Researcher: How does a binder cover exposed hydrophobic side chains on a sheet while satisfying the charged and polar groups around them? That is the problem posed by this site on a DUF4258 domain-containing protein from unclassified Euryarchaeota.

The target is: MLPFDIDEISIDVSKHFRNTWMRKWNWDQFDLREALREAYRVSRLGGMKWEVFVRKHGGKKLVIVYDAQTEEVFVITGAEG

The starting 88-residue minibinder is: MSEELRGLSPEARELIMETIEWMGRQYMKQFKDIYEELAESEDREEVVRRGRERFMEYARENPELFDSVEEAERVFDRMVELMLRALQ

Predicted complex (target, then binder):
Amino acid sequence: MLPFDIDEISIDVSKHFRNTWMRKWNWDQFDLREALREAYRVSRLGGMKWEVFVRKHGGKKLVIVYDAQTEEVFVITGAEG
Amino acid sequence: MSEELRGLSPEARELIMETIEWMGRQYMKQFKDIYEELAESEDREEVVRRGRERFMEYARENPELFDSVEEAERVFDRMVELMLRALQ
């Protein structure tokens, strides 16, 4: 389902996602990786960009950039639902 | 900054710029040979010109990697900026 191996991927986050969504959801980096592990819907938006829908204390959406050559992910932003 | 960004909130503009910076860092890894040419050349403007042509050809051959030609141009500009700063 995820286009990457959640146990091997390196995850970084935008300042917006850290300061707004991670703070609101009280997530640290472990919580973020676990939320991605529990993804129930994944859609490619185009380019290296993906929407990932997770269920962690309610439905949430993550918008990410995934670089398959380096196995790195950058979380751009989030939303409820 | 283009006119496409003018109608966006300050927060949306910042998000776009953070994403472009991250993408520029990723492509810096893929286009390391441009960096090596910049480090060796006495005509950096020519290296950048040739590099831009190559990067934009890559973007045209892989249209699914960028939201638009404008995004690809911004990513290239940021990549080169990062390379030049690393050489200081």

Modeller: Every structure and outcome here is computed, not measured. The binder's first helix lies across the target's strands and reaches a short helix, while a binder loop sits by target Gly47 to Lys49.

Researcher: Binder Gln30 only grazes target Gln69. What does Gln30Val do?

Modeller: It ranks worse than the start, with no reliable pose. Valine may be too short and nonpolar for this polar edge.

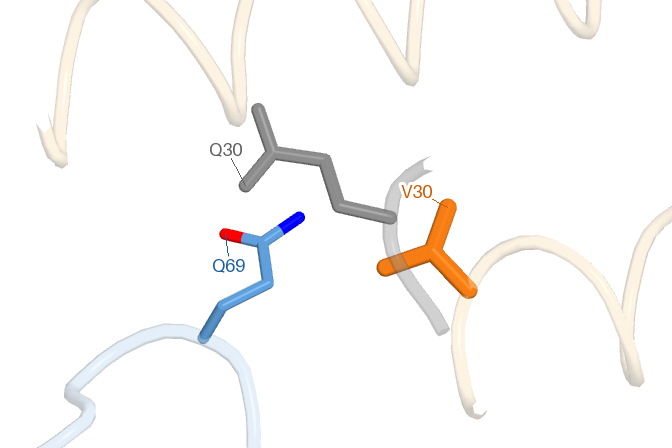
Gln30Val beside target Gln69, with the old side chain gray, the new one orange and target residues blue. In every panel, a dashed line is a polar contact in that particular model; some don't hold up in repeat predictions, and the text doesn't count them.

Researcher: And Gln30Arg, at that same lightly touching position?

Modeller: The modelled interface improves, making this the incumbent. Arg30 forms a salt bridge with target Asp67, and hydrogen-bonds to and packs against target Gln69. Its reach and positive charge probably outweigh binder Glu18's lost packing on target Lys15.

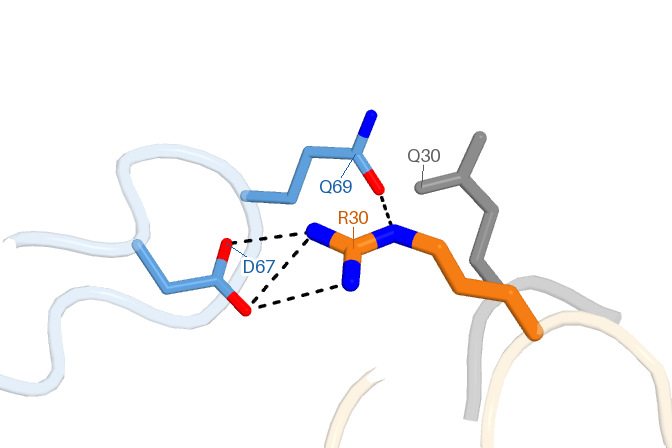
Gln30Arg with target Asp67 and Gln69.

Researcher: Binder Glu18 rests against target Ser14 and hydrogen-bonds to the backbone of target Lys15. What about Glu18Val?

Modeller: That mutant ranks worse and has no dependable pose. Valine's side chain cannot make the hydrogen bond, a likely cause.

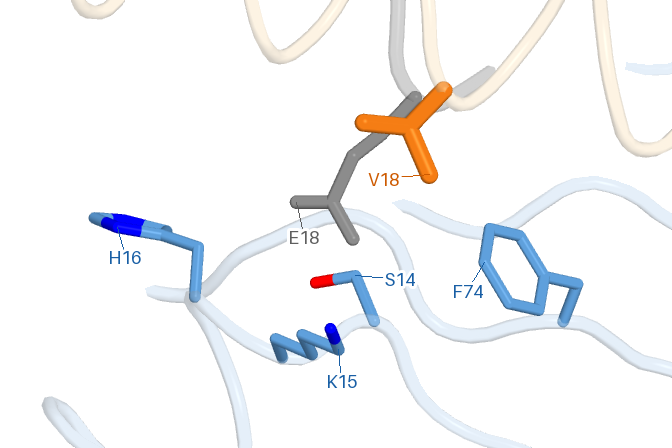
Glu18Val with target Ser14, Lys15, His16 and Phe74.

Researcher: Take Glu18Gln, Leu65Glu and Phe66Tyr together. Besides Glu18's backbone bond, these involve two binder loop residues: Leu65 brushes target Gly47 and Met48, and Phe66 brushes Gly47.

Modeller: The modelled interface deteriorates, and the placement is uncertain. Three simultaneous swaps leave the cause open.

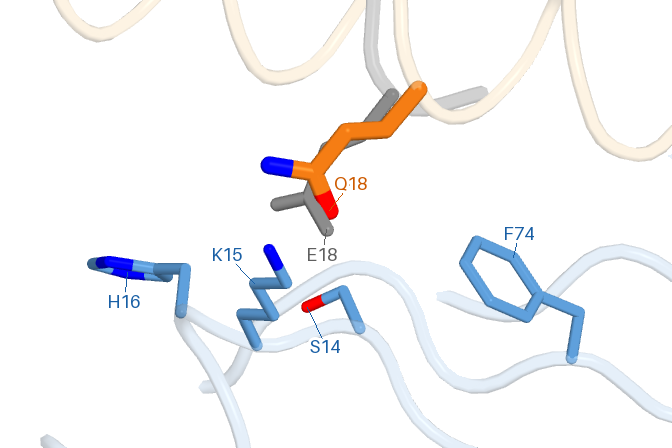
Glu18Gln with target Ser14, Lys15, His16 and Phe74.

Researcher: Binder Trp22, in the first helix, lies against target Val65, Asp67, Glu72 and Phe74. How does Trp22Gly fare?

Modeller: It ranks far worse, without a credible pose. Glycine presumably uncovers the patch beneath the indole ring and may also loosen the helix.

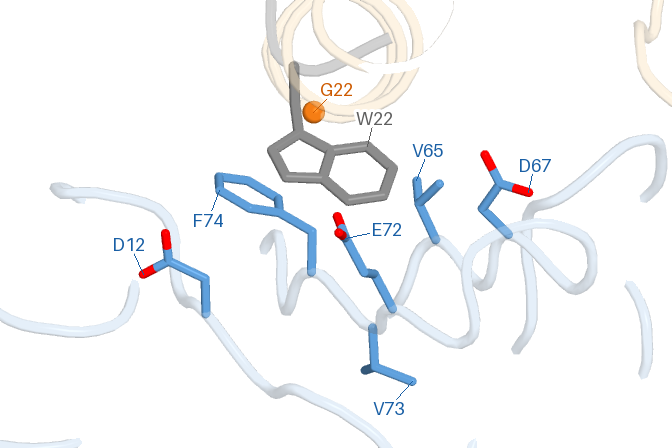
Trp22Gly with target Val65, Asp67, Glu72 and Phe74.

Researcher: What does Glu18Gln do alone, at the contact with target Ser14 and Lys15?

Modeller: The modelled interface deteriorates sharply, and no pose is trustworthy. Glutamine keeps the length but drops the charge, suggesting that the backbone there favors a carboxylate acceptor. The contacts don't explain why the triple mutant suffers less.

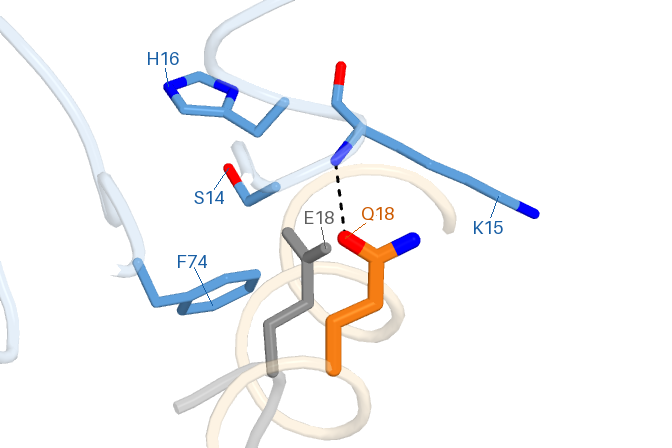
Glu18Gln with target Ser14, Lys15, His16 and Phe74.

Researcher: Consider Leu15His, Arg30Glu and Phe66Lys. Binder Leu15 nestles against target His16, Ile76 and Thr77, Arg30 engages target Asp67 and Gln69, and Phe66 skims target Gly47.

Modeller: This ranks far worse, with no convincing pose. Glu30 could repel target Asp67, and histidine may suit the Ile76 patch poorly, but neither is isolated.

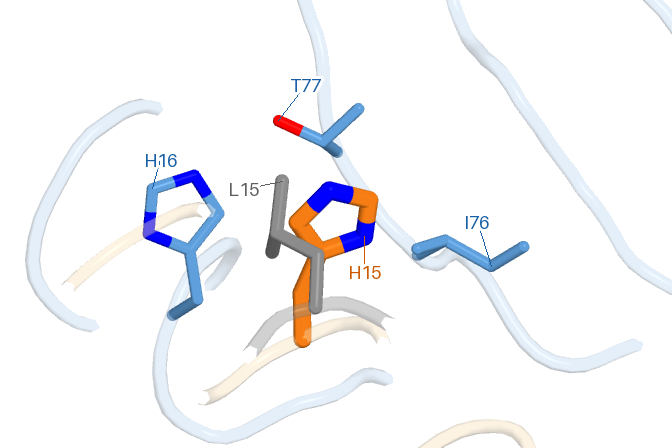
Leu15His with target His16, Ile76 and Thr77.

Researcher: And Leu15Gln, Arg30Asn and Tyr58Leu? The first two have those same partners, while Tyr58, in the binder's third helix, just reaches target Gln69.

Modeller: Again the modelled interface deteriorates badly, leaving the pose unresolved. Losing hydrophobic packing and a salt bridge together is a plausible reason, though the blame cannot be divided.

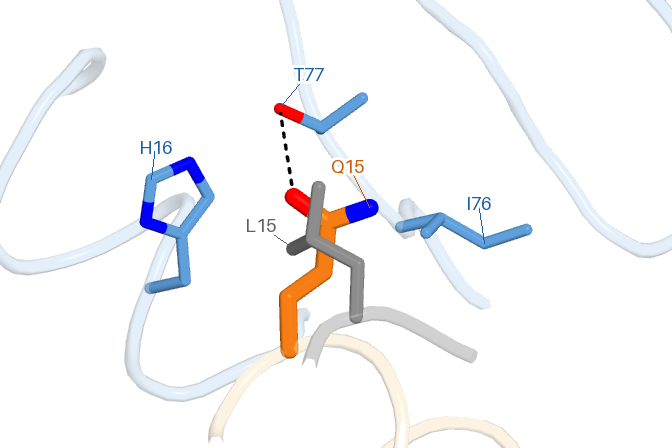
Leu15Gln with target His16, Ile76 and Thr77.

Researcher: What about Glu18Asp, Tyr58His and Leu65Phe? These change the backbone bond to target Lys15 and the faint contacts with target Gln69, Gly47 and Met48.

Modeller: The combination ranks worse. No firm pose emerges to show which swap matters.

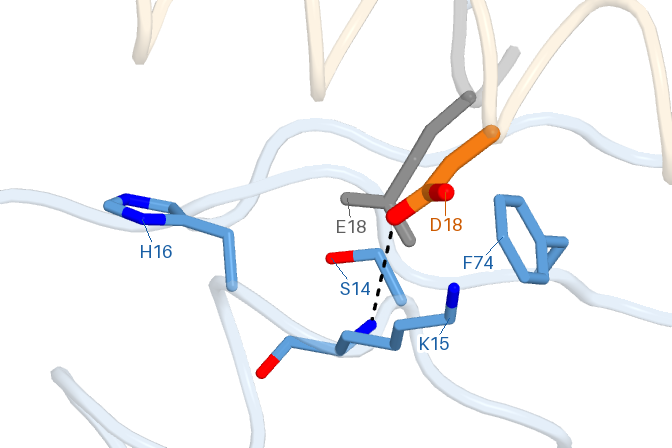
Glu18Asp with target Ser14, Lys15, His16 and Phe74.

Researcher: And Glu18Asp by itself, keeping the charge beside target Ser14 and Lys15?

Modeller: It too ranks worse, with an uncertain pose. Aspartate is one methylene shorter, so length seems to matter as well as charge.

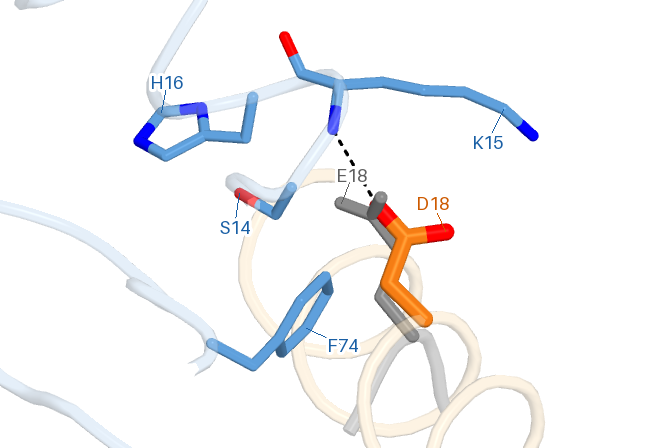
Glu18Asp with target Ser14, Lys15, His16 and Phe74.

Researcher: Binder Tyr27, in the first helix, hardly meets target Met48. What happens with Tyr27Lys?

Modeller: The modelled interface deteriorates. Lys27 finds no lasting partner and the binder shifts. Its Leu15 loses target Ile76, and its Gln26 loses hydrogen bonds to target Asp67 and Thr70. The ring may help seat the helix.

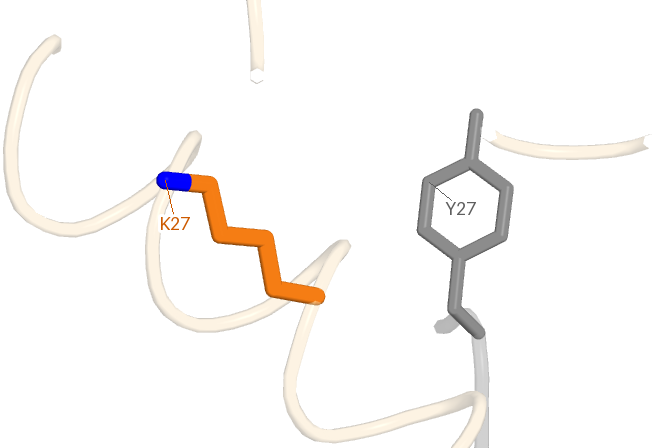
Tyr27Lys, with the old binder laid onto the new pose and no target residue close enough to draw.

Researcher: And Tyr27Phe, at that same marginal contact with target Met48?

Modeller: It ranks far better and becomes the incumbent. Phe27 packs against target Met48, although binder Asp67 stops packing on target Lys49. Removing the hydroxyl probably lets the ring settle against methionine without burying a polar group.

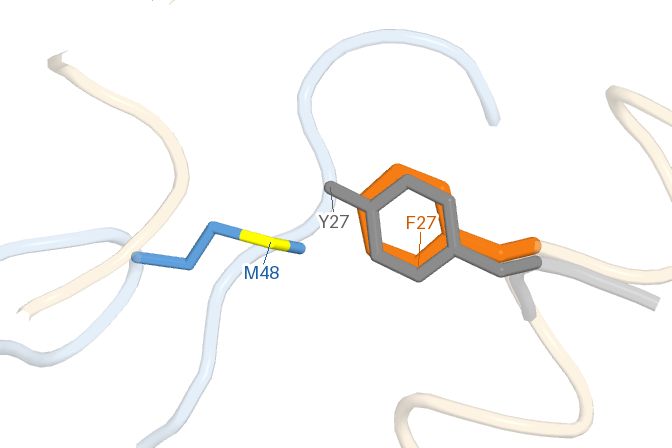
Tyr27Phe with target Met48.

Researcher: The binder's own Asp67, in the loop, touches target Gly46 and forms a salt bridge with target Lys49. What does Asp67Glu change?

Modeller: The ranking is about the same, so the incumbent stays. Glu67 keeps both contacts and adds packing on Lys49. Either acid appears to serve.

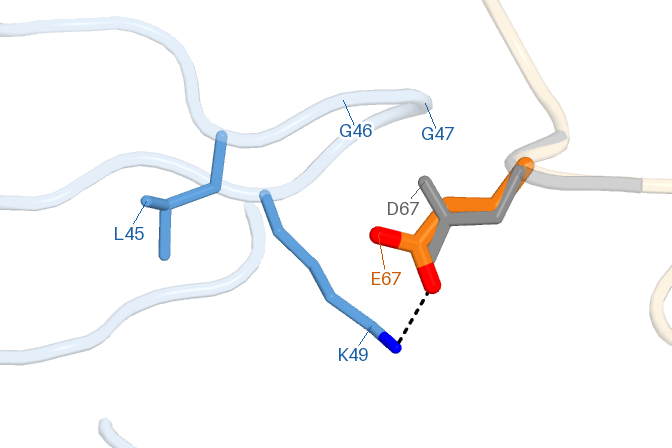
Binder Asp67Glu with target Leu45, Gly46, Gly47 and Lys49.

Researcher: Suppose that swap, beside target Gly46 and Lys49, joins Leu15Ile and Gly24Ala. Binder Leu15 touches target His16, Ile76 and Thr77, while Gly24 has no steady partner.

Modeller: The modelled interface improves, and all three swaps enter the incumbent. Ile15 keeps leucine's partners, Glu67 behaves as before, and Ala24 makes no lasting contact. Binder Glu11 gains a hydrogen bond to target His16 and binder Glu14 packs against it, while binder Thr19 loses target Ile76. Alanine may steady the helix or isoleucine adjust its seating, but neither can be credited separately.

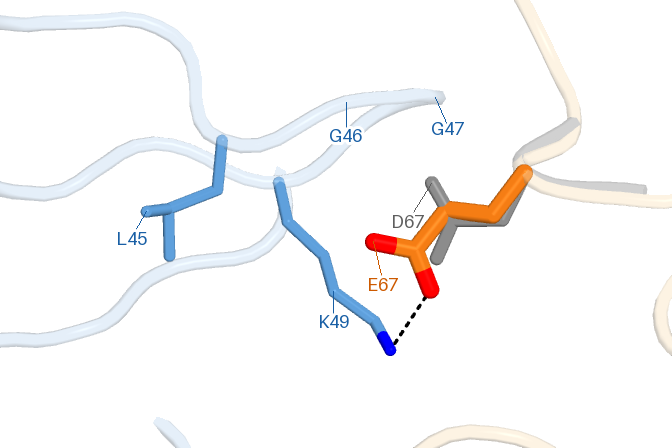
Binder Asp67Glu with target Leu45, Gly46, Gly47 and Lys49.

Researcher: Lys32, in the binder's second helix, has no regular contact with the target. What about Lys32Pro?

Modeller: The mutant ranks about level and is not kept. Pro32 also stays clear of the target, probably why it matters little, though binder Glu14 loses its packing on target His16.

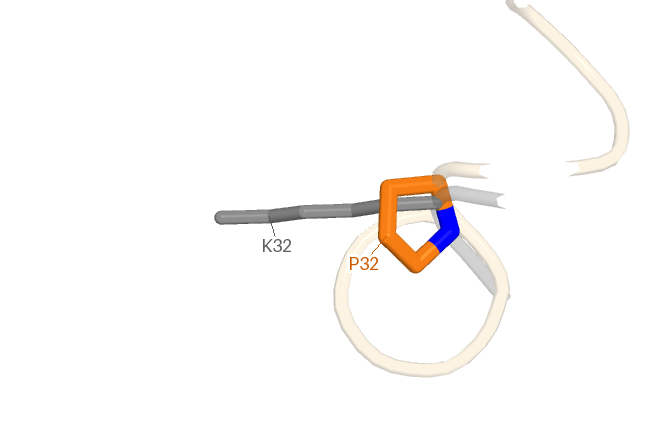
Lys32Pro, with no target residue close enough to draw.

Researcher: And Ala39Glu, in the same helix and likewise without a target partner?

Modeller: The modelled interface is essentially unchanged, and the incumbent stands. Glu39 seems too remote for its charge to count.

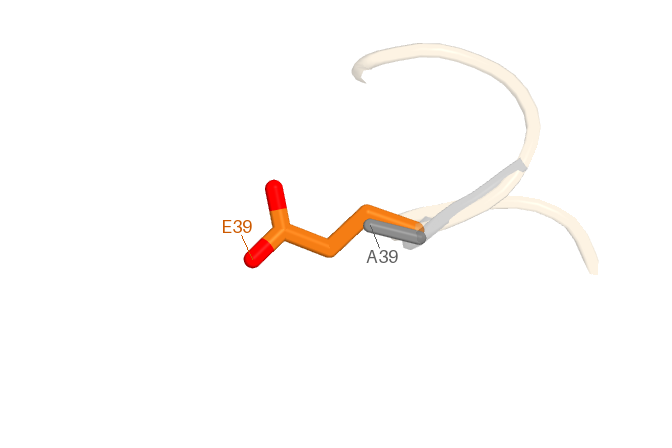
Ala39Glu, with no target residue close enough to draw.

Researcher: Take Glu14Val, Glu18Asp and Met23Tyr. In the incumbent, Glu14 leans on target His16, Glu18 touches target Ser14 and Lys15 and bonds to the backbones of Lys15 and His16, and Met23 grazes target Met48 and Val65.

Modeller: That ranks far worse. Tyr23 packs on Met48 and Val65, but Val14 loses His16, Asp18 keeps its packing with only the Lys15 backbone bond, and binder Ile15 loses target Thr77. A looser hold around His16 may be responsible, though the swaps act together.

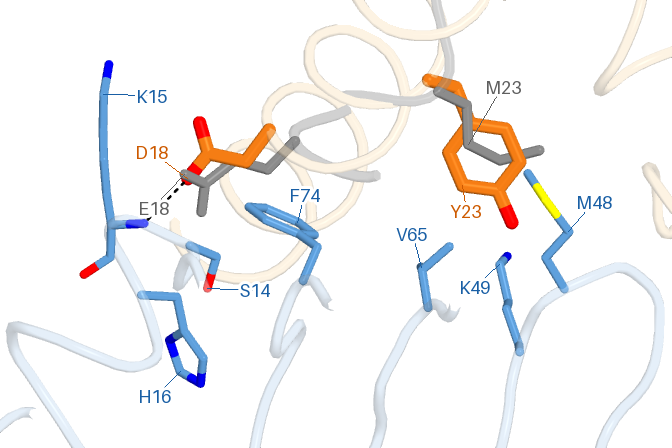
Glu18Asp and Met23Tyr with target Ser14, Lys15, His16, Met48 and Val65.

Researcher: What of Leu5Glu, Ile16Ala and Lys32Pro? These sit in a binder loop and the first two helices, none steadily touching the target.

Modeller: The ranking holds roughly level, and none is adopted. The new residues also lack target partners. Binder Glu14 loses target His16 and binder Ile15 loses target Thr77, so those two contacts look dispensable here.

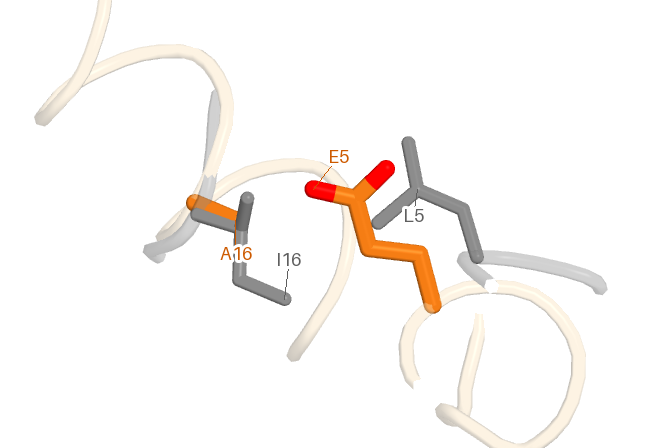
Leu5Glu and Ile16Ala, with no target residue close enough to draw.

Researcher: And Glu14Ser, Trp22Phe and Arg30Asn? Binder Glu14 touches target His16, Trp22 covers target Val65, Asp67 and Glu72 to Phe74, and Arg30 engages target Asp67 and Gln69.

Modeller: The modelled interface deteriorates greatly. Ser14 loses contact, Phe22 covers only Val65 and Phe74, and Asn30 retains just a hydrogen bond to Gln69. Binder Gln26 also loses its bond to target Glu72. The smaller ring and missing salt bridge are likely contributors, in unknown shares.

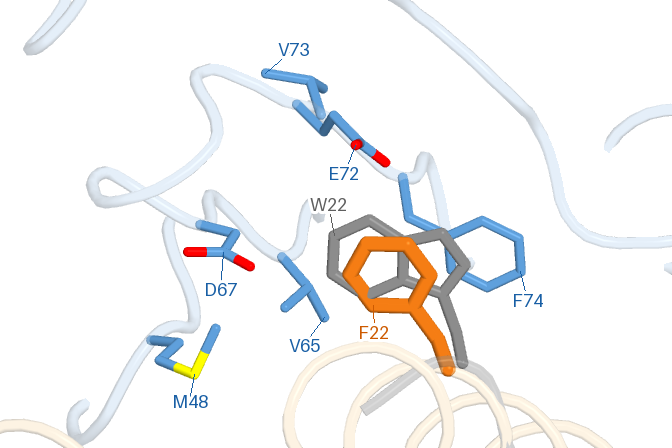
Trp22Phe with target Val65, Asp67, Glu72, Val73 and Phe74.

Researcher: Which design comes out best overall?

Modeller: The one carrying Leu15Ile, Gly24Ala, Tyr27Phe, Gln30Arg and Asp67Glu. It ranks far better than the start, and its interface is predicted with confidence.

Its sequence is: MSEELRGLSPEAREIIMETIEWMARQFMKRFKDIYEELAESEDREEVVRRGRERFMEYARENPELFESVEEAERVFDRMVELMLRALQ

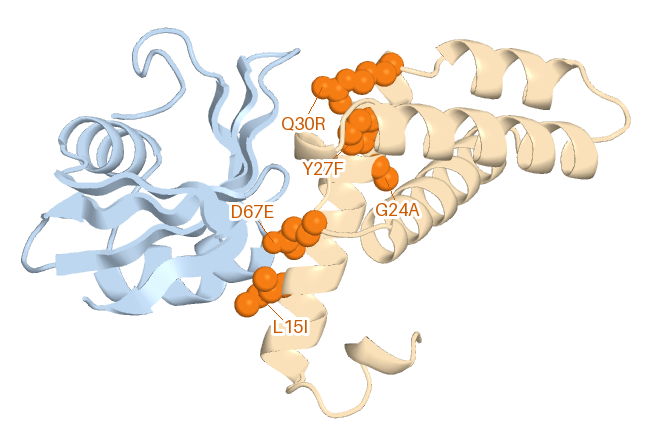
The final complex, with the target pale blue, the binder pale orange and side chains that differ from the start as orange spheres.

Researcher: So what does this target want from a binder?

Modeller: The predictions favor a helix with a hydrophobic contact face: Trp22 over target Val65 and Phe74, Phe27 against target Met48, and isoleucine or leucine at binder position 15 beside target Ile76. Around that face, they favor Glu18 at the backbone of target Lys15 and His16, and Arg30 at target Asp67 and Gln69. Either acid at binder position 67 suits target Lys49.

The best model also pairs binder Gln26 and Lys29 with target Glu72, and binder Glu71 with target Lys49, though no swap probes those positions.

On the binder, the predictions argue against shortening or neutralizing Glu18, removing the Trp22 ring, putting lysine or a ring hydroxyl at 27, or placing valine at 30. Polar residues at 15 and an acid or asparagine at 30 also look unfavorable, but that evidence comes only from combined swaps.